# Minibinder changes against a DUF5678 domain-containing protein

The binder covered a mixed surface of helix, strand and loop, where hydrophobic side chains lay among polar and charged ones. This surface belonged to the target, a DUF5678 domain-containing protein from the TACK group.

Target sequence: MVKTTIDVDDDLWRRFSLLVLRDRGERRKNEVILELLREYVERGGLSDTNQQQLEQIMRLEDEREAFLRMRERLLQDPNYAGKYVAVFKGKIVGCNEVKEELAETVYGRYGYVPIYIDKVAPKERVVEAPSPELVRP

Starting minibinder, 72 residues: GEFYVRFKTKDEAFIYMLILERRPAVKNIDLEENSDGTYTIIFNIVAESEEEALEKFYDIFFNYYLLFKKQQ

In silico complex, binder last:
């Protein structure tokens, strides 16, 4: 879930708030804002080709999330630690010390479908604050 | 430092902006239309060194580049 702040014209916000109160009742503004955001995203639809690309990206991101969920376990396994793994349909389908060799193997075996490849290595610390621990931008 | 990637269409650029937004190290994503009608995504990668930033850049795009390049 994302929380953010926007600057809104006072008159616009007042009118919006009164309309929401009339139509939905109290404390429904967030609900209506989300509906409007969803409509905008849907109305700005991609071409059929680009929509297919987006769907493939979302599937690939699902595989990345599966990798992240298993990463700590793989770090404890000498067969995987420090190597590249390929994740497809939430399962490891390949492992190799060389990223490019792994990619050739799994794409050759399964076709060009959403397969996530990454190294089983310690997770870098991600700073949640806007000031990362690094000196450079 | 600052990175940029050029795309032929706004929709392609948008798709890759979605990839970039999912990475915690990526900051300040912006989109510019070039004079030739192509689109450039501009962003920063937070890293300990320029070499590390470049490695992160290539790692972000590796999986997606392979998937889509070979489907043509």
């Amino acid at each position: 879930m994302v929380k953010t702040t926007i600057d809104v014209d006072d008159d616009l916000w007042r009118r919006f708030s009164l309309l929401v109160l009339r139509d939905r009742g109290e404390r429904r503004k967030n609900e209506v804002i989300l509906e409007l955001l969803r409509e905008y995203v849907e109305r700005g639809g991609l071409s059929d080709t680009n929509q297919q690309q987006l769907e493939q990206i979302m599937r690939l991101e699902d595989e990345r999330e599966a990798f992240l969920r298993m990463r700590e376990r793989l770090l404890q396994d000498p067969n995987y630690a420090g190597k590249y793994v390929a994740v497809f349909k939430g399962k490891i389908v390949g492992c190799n010390e060389v990223k490019e060799e792994l990619a050739e193997t799994v794409y050759g075996r399964y076709g060009y479908v959403p397969i996530y490849i990454d190294k089983v290595a310690p997770k870098e610390r991600v700073v949640e604050a806007p000031s990362p621990e690094l000196v450079r931008p | 430092g600052e990175f940029y990637v050029r795309f032929k269409t706004k929709d392609e650029a948008f798709i890759y902006m979605l990839i970039l937004e999912r990475r915690p190290a990526v900051k300040n994503i912006d989109l510019e239309e070039n004079s030739d009608g192509t689109y450039t995504i501009i962003f920063n990668i937070v890293a300990e060194s320029e070499e590390e930033a470049l490695e992160k850049f290539y790692d972000i795009f590796f999986n997606y580049y392979l998937l889509f390049k070979k489907q043509q």

All structures and binding outcomes here were computational estimates, and none was measured. Each variant was built on the best design so far, called the incumbent, and compared with it.

## I15L + V46F

I15L + V46F was predicted to be neutral, and the starting design remained the incumbent. That design could not be placed reliably on the target, so there were no earlier contacts to compare. In the variant, Leu15 in binder helix 1 lay against target Asn50, Gln53, Leu54 and Ile57, while Phe46, in a binder loop, only grazed target Val127 and Ala129. Both changes exchanged one hydrophobic side chain for another, which may be why they mattered little.

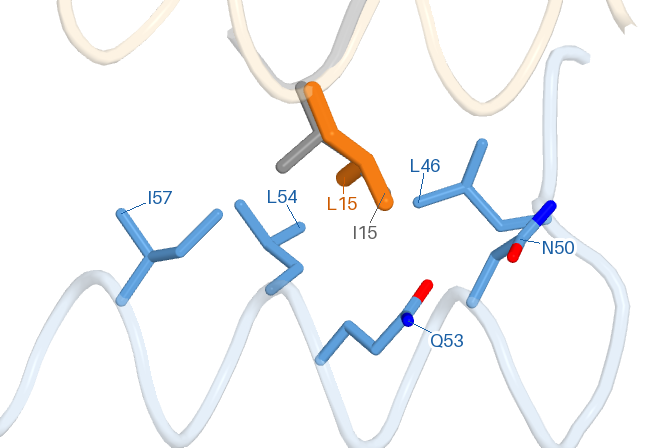
I15L is shown with the old side chain in gray, the new one in orange, and target Leu46, Asn50, Gln53, Leu54 and Ile57 in blue. In every panel, a dashed line is a polar contact in that particular model; a bond that most other predictions lack is treated as absent in the text.

## R23K + A47I + K70A

Predicted binding stayed about level with R23K + A47I + K70A, which was set aside. The changes kept a positive charge at binder loop position 23, added bulk at loop position 47 and removed a charge from helix 2. Neither design had a dependable placement on the target, so contacts could not explain the result.

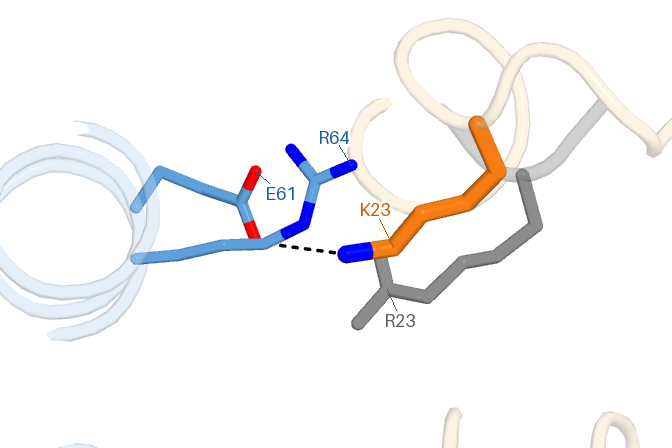
R23K is shown with target Glu61 and Arg64.

## F14A + F62W

F14A + F62W brought a predicted gain and became the incumbent. The binder now had a defined placement, with Trp62 in its helix 2 resting on target Lys99 and Ile117. A broad indole ring can cover both a branched hydrophobic side chain and the carbon stem of a lysine. Ala14, in binder helix 1, made no lasting target contact. The tryptophan offered the more direct explanation, but removing a ring at position 14 could have helped the binder settle, and neither change was tested alone.

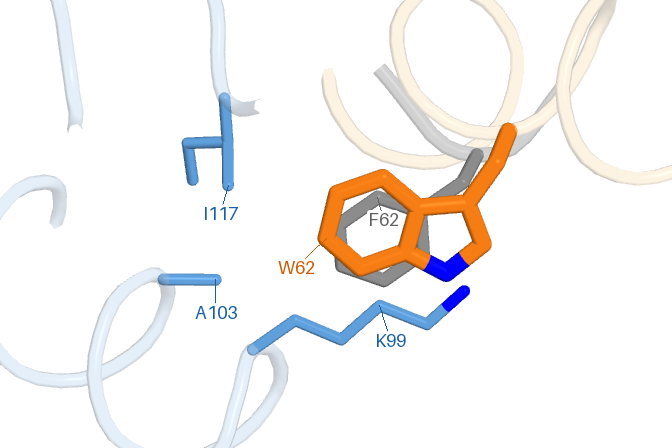
F62W is shown with target Lys99, Ala103 and Ile117.

## R22H + R23H

R22H + R23H was predicted to be deleterious and was dropped. In the incumbent, Arg22 in helix 1 formed salt bridges with target Glu61 and Glu65. Binder Arg23, in the following loop, also paired with Glu61 and lay against target Arg64 despite their like charges. With histidines, the placement became uncertain. Histidine is shorter and mostly uncharged at neutral pH, so it probably served this acidic patch poorly.

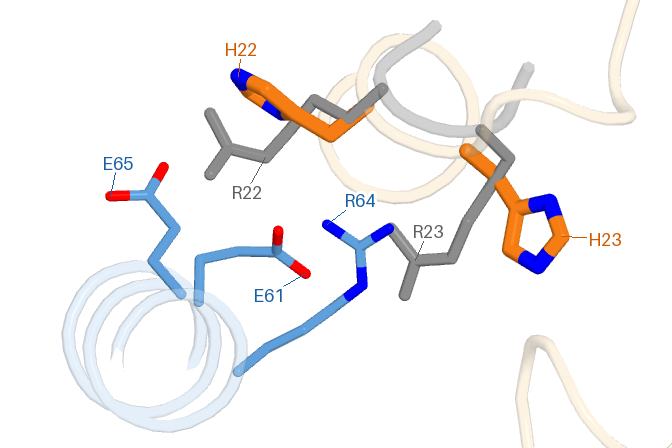
R22H and R23H are shown with target Glu61, Arg64 and Glu65.

## L18Y + I19V + F68L

The prediction for L18Y + I19V + F68L was neutral, so the incumbent stood. In binder helix 1, Leu18 had only brushed target Leu54, whereas Tyr18 packed against target Met58. The shorter Val19 loosened the binder's contact with target Ile57. In binder helix 2, Phe68 had covered target Gln53, Gln56 and Ile57, but Leu68 kept only Gln53. Binder Asp11 also met target Asn50, and binder Glu52 approached the like-charged target Glu124. Gains and losses may have cancelled.

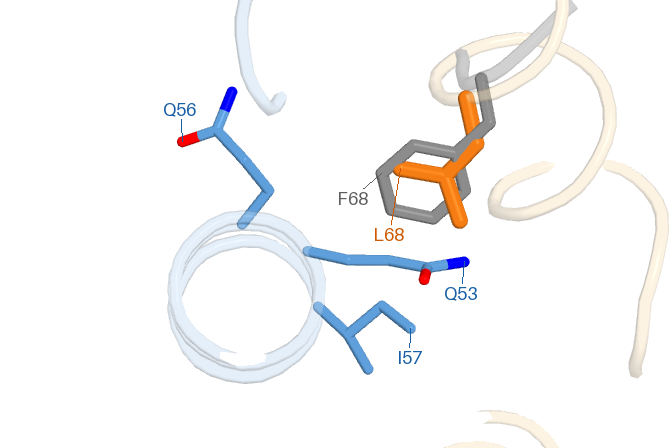
F68L is shown with target Gln53, Gln56 and Ile57.

## L18Y + P24E + Y64A

L18Y + P24E + Y64A was predicted to boost binding greatly, and all three changes were carried forward. Where binder Leu18 had skimmed target Leu54, Tyr18 spread across Leu54, Ile57, Met58 and Glu61 of the target helix. Binder loop residue 24 only grazed target Val126, as either proline or glutamate.

Tyr64, in binder helix 2, had packed against target Ile57 and Leu60 and hydrogen-bonded to Glu61, while Ala64 kept just a light touch on the hydrophobic pair. Binder Asn63 now reached target Leu60, and binder Arg22 traded its salt bridge with target Glu61 for a backbone hydrogen bond to target Arg64. Removing one tyrosine plausibly made room for the other, which would fit the neutral result when L18Y was tried with Tyr64 still present.

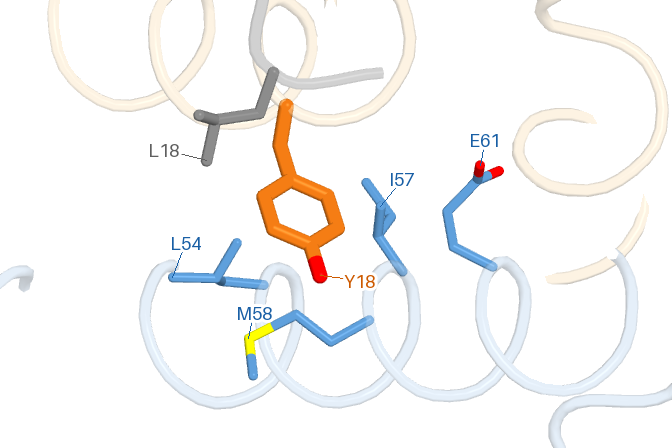
L18Y is shown with target Leu54, Ile57, Met58 and Glu61.

## D11N + I15R + L67K

A large predicted loss followed D11N + I15R + L67K, which was discarded. In the incumbent's helix 1, Asp11 touched target Leu46, and Ile15 nestled among target Leu46, Asn50, Gln53, Leu54 and Ile57. Leu67, in binder helix 2, filled a pocket lined by target Gln56, Leu60, Tyr107, Tyr112, Val113 and Pro114. The variant had no reliable placement, probably because burying positive charges in these largely nonpolar sites was costly.

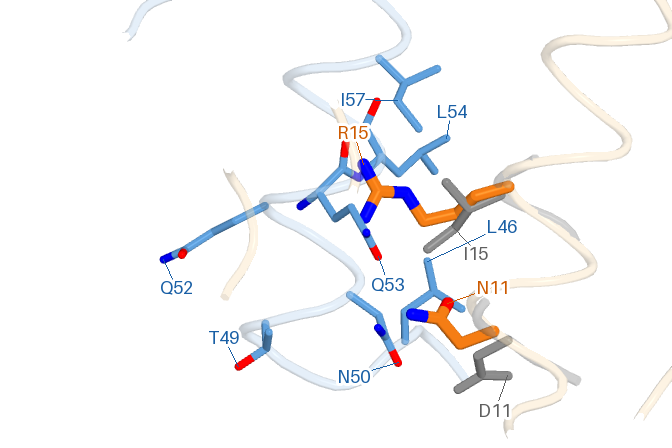
I15R and D11N are laid onto the earlier design's pose, with target residues including Leu46, Asn50, Gln53, Leu54 and Ile57.

## R22K + N63I + L67M

R22K + N63I + L67M was predicted to diminish binding sharply and was not kept. Asn63, in binder helix 2, had packed against target Leu60 and Tyr116 and hydrogen-bonded to the backbone of target Ile117, a bond that an isoleucine side chain cannot make. The milder changes affected binder Arg22, beside target Glu61 and Arg64, and binder Leu67 in its pocket. The variant could not be placed with confidence, so each change's share remained unclear.

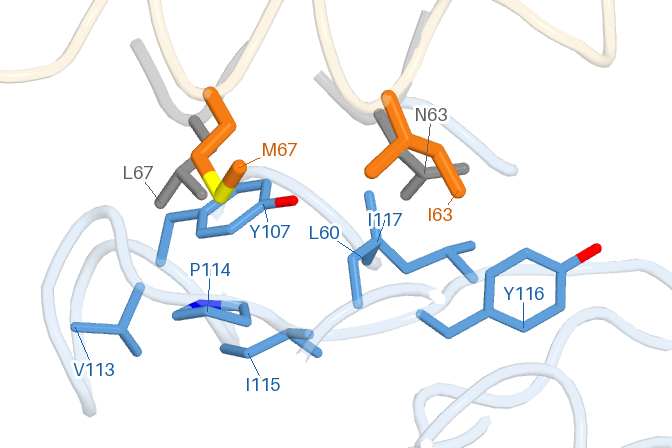
L67M and N63I are shown with target residues including Leu60, Tyr107, Pro114, Tyr116 and Ile117.

## N63V + K70W

N63V + K70W was predicted to be strongly deleterious, leaving the incumbent in place. No dependable binding arrangement emerged. Valine, like isoleucine, lacks the amide that linked binder Asn63 to the target backbone. Lys70 in binder helix 2 had rested on target Tyr112, and a rigid tryptophan may also have been hard to accommodate there.

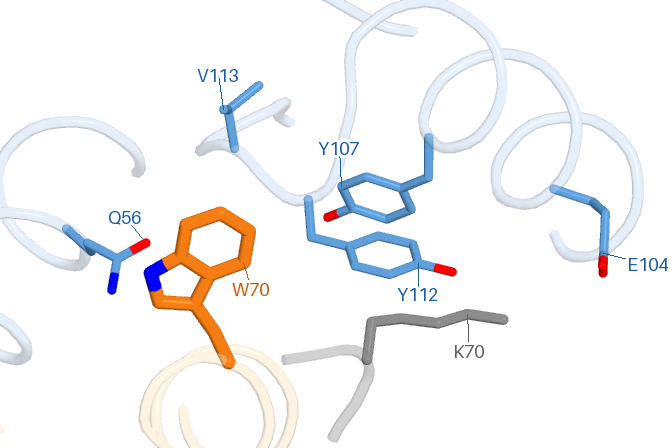
K70W is laid onto the earlier design's pose, with target Gln56, Glu104, Tyr107, Tyr112 and Val113.

## E48D + A64Y + K70M

E48D + A64Y + K70M produced a large predicted loss and was rejected. The restored binder Tyr64 packed against target Ile57, Leu60 and Glu61 and hydrogen-bonded to Glu61. Binder Met70 kept the lysine's contact with target Tyr112 and added Tyr107, while binder loop position 48 had no steady contact in either form.

Binder Arg22 gained salt bridges with target Glu61 and Glu65 but lost its backbone bond to target Arg64. Binder Tyr18 also parted from target Glu61, and binder Leu67 from target Tyr112. The bulky ring may therefore have made its own contacts at the expense of the surrounding fit, although A64Y was not tested alone.

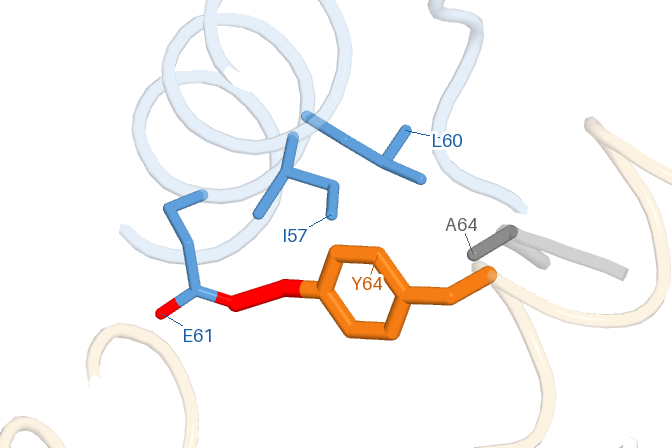
A64Y is shown with target Ile57, Leu60 and Glu61.

## Y16R + R23P + K56N

Predicted binding fell steeply with Y16R + R23P + K56N, and the incumbent was retained. Tyr16 in binder helix 1 had scarcely reached target Ile57, but binder Arg23 had formed a salt bridge with target Glu61, as had Lys56 in binder helix 2 with target Glu124. The variant lacked a trustworthy placement. Losing both charge pairs was a plausible cause, and proline may also have distorted the loop.

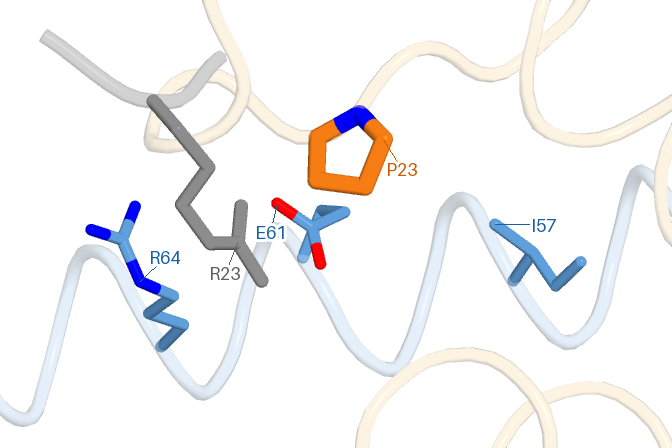
R23P is laid onto the earlier design's pose, with target Ile57, Glu61 and Arg64.

## R6P + Y39W

R6P + Y39W was predicted to be beneficial and became the incumbent. The positions lay in binder strands 1 and 3, and neither made a lasting target contact before or after. Elsewhere, binder Glu24 gained a salt bridge with target Lys123. An adjustment of the binder's fold was possible, but the contacts did not reveal how these changes acted.

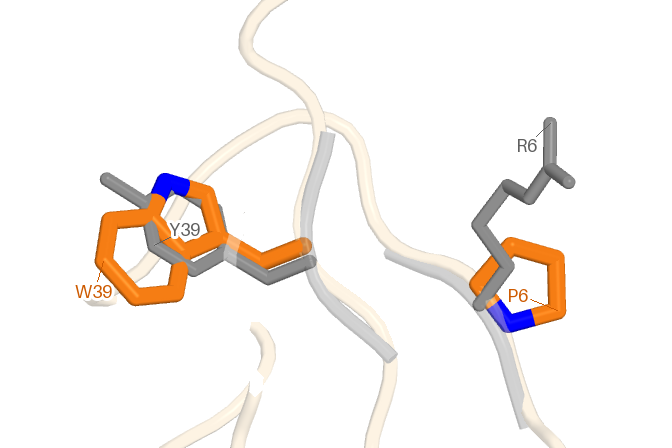
R6P and Y39W are shown with no target residue close enough to be drawn.

## Y18I + L67W

For Y18I + L67W, the prediction was a large loss, and neither change was kept. Binder Ile18 held on to target Leu54 and Met58 but lacked the tyrosine's reach to Ile57 and Glu61. Binder Trp67 touched the same pocket residues as leucine, yet the binder shifted. Its Ile15 left target Leu46, its Glu24 left target Lys123, and its Arg22 exchanged the bond to target Arg64 for a salt bridge with Glu65. An oversized ring may have pushed the binder out of position.

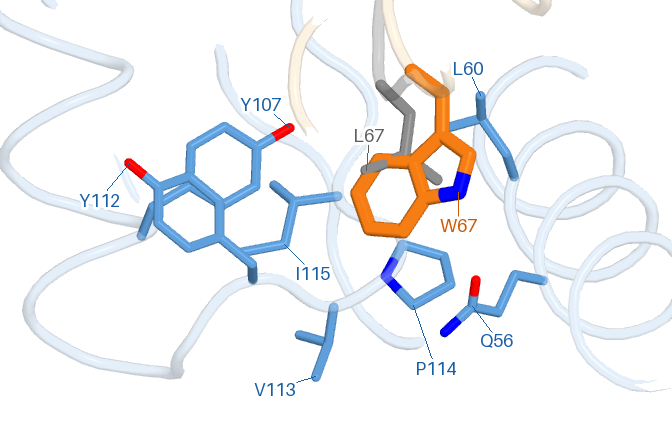
L67W is shown with the old binder laid onto the new pose, beside target residues including Gln56, Leu60, Tyr107 and Tyr112.

## V46E + L67Y

V46E + L67Y was predicted to diminish binding greatly and was dropped. Binder loop residue Val46 had lain against target Val126, a hydrophobic contact that glutamate did not maintain. Binder Tyr67 kept the leucine's pocket neighbours, but the binder moved. Its Gln71 lost hydrogen bonds to target Gln56 and the Tyr112 backbone, and its Glu24 separated from target Lys123. New packing of binder Lys70 on target Tyr107, and binder Gln71 on target Tyr112, apparently did not compensate. Pocket crowding was again a possible cause.

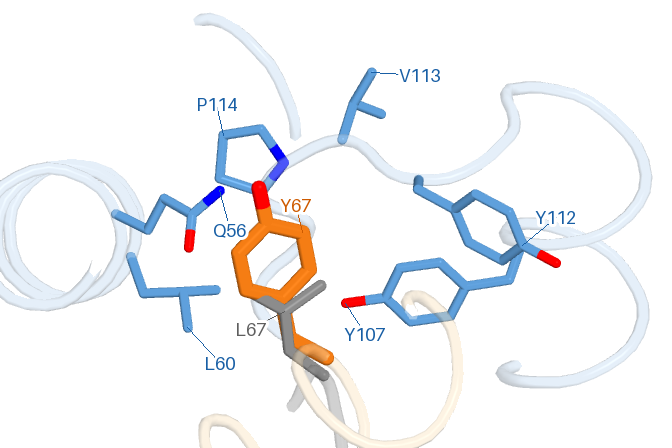
L67Y is shown with target Gln56, Leu60, Tyr107, Tyr112, Val113 and Pro114.

## N63E + L67I

N63E + L67I was predicted to be highly deleterious, so the incumbent stayed. The variant had no reliable placement. Glutamate at binder position 63 would bring a negative charge near the target backbone at Ile117 and, unlike asparagine, could not donate a hydrogen bond. Isoleucine at binder position 67 remained hydrophobic, but it branches closer to the backbone than leucine and may have fitted the pocket poorly.

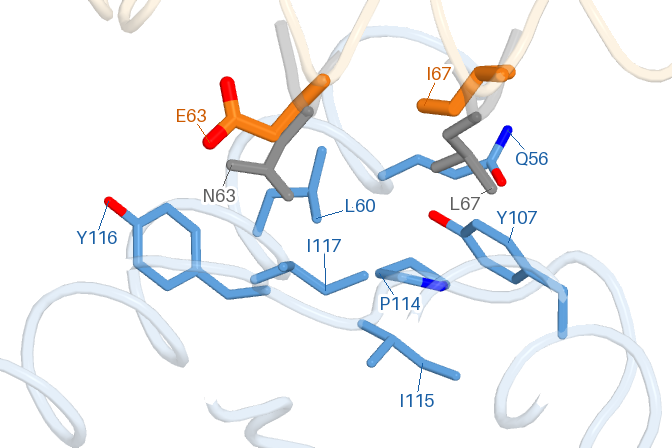
L67I and N63E are laid onto the earlier design's pose, with target residues including Leu60, Tyr107, Tyr116 and Ile117.

## R23Y + K56F + A64S

R23Y + K56F + A64S gave a large predicted loss and was not adopted. Binder Tyr23 still lay against target Arg64 but replaced the salt bridge to target Glu61 with a hydrogen bond. Binder Lys56 had only brushed target Glu124 and Val126 in this incumbent, and Phe56 made no steady contact. Binder Ser64 grazed target Leu60 but no longer Ile57.

The binder shifted, separating its Ile15 from target Gln53 and its Tyr18 from target Glu61, and breaking the bond from its Arg22 to target Arg64. The missing charge at position 23 may have contributed.

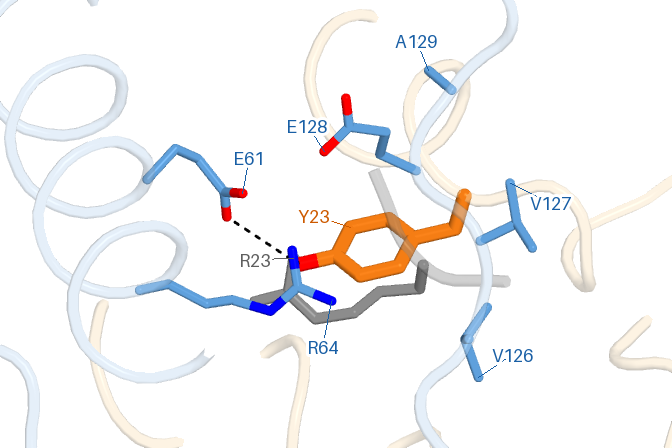
R23Y is shown with target residues including Glu61, Arg64 and Val126.

## R6P + F14A + L18Y + P24E + Y39W + F62W + Y64A

The best design overall combined F14A + F62W, L18Y + P24E + Y64A and R6P + Y39W. It showed a large predicted gain over the start, and its interface was modelled with confidence.

Final sequence: GEFYVPFKTKDEAAIYMYILERREAVKNIDLEENSDGTWTIIFNIVAESEEEALEKFYDIFWNAYLLFKKQQ

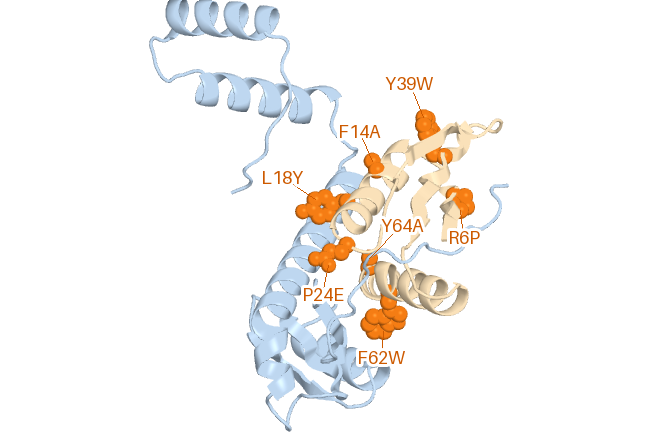
The whole final complex is shown with the target in pale blue, the binder in pale orange and the side chains that differ from the start as orange spheres.

## What the predictions favored

Because changes always came in groups, preferences at single positions were inferences. The predictions favored two binder helices presenting hydrophobic side chains to the target surface around Leu54, Ile57 and Leu60. Binder Ile15, Tyr18, Ile19 and Phe68 carried this packing, with a small Ala64 apparently leaving room for it. Binder Leu67 suited the pocket beside target Tyr107 and Tyr112, and the large aromatic binder Trp62 covered target Lys99 and Ile117.

Among polar binder residues, the predictions favored the amides of Asn63 and Gln71 for hydrogen bonds to the target backbone, arginines at 22 and 23 near target Glu61, and an acidic residue at 24 facing target Lys123. They disfavored variants that put a charge at binder position 15, 46 or 67, replaced Asn63, removed the arginines' charge or restored bulk at 64 alongside Tyr18. Every variant that replaced Leu67 brought a large predicted loss, even when the new side chain was hydrophobic and touched the same target residues.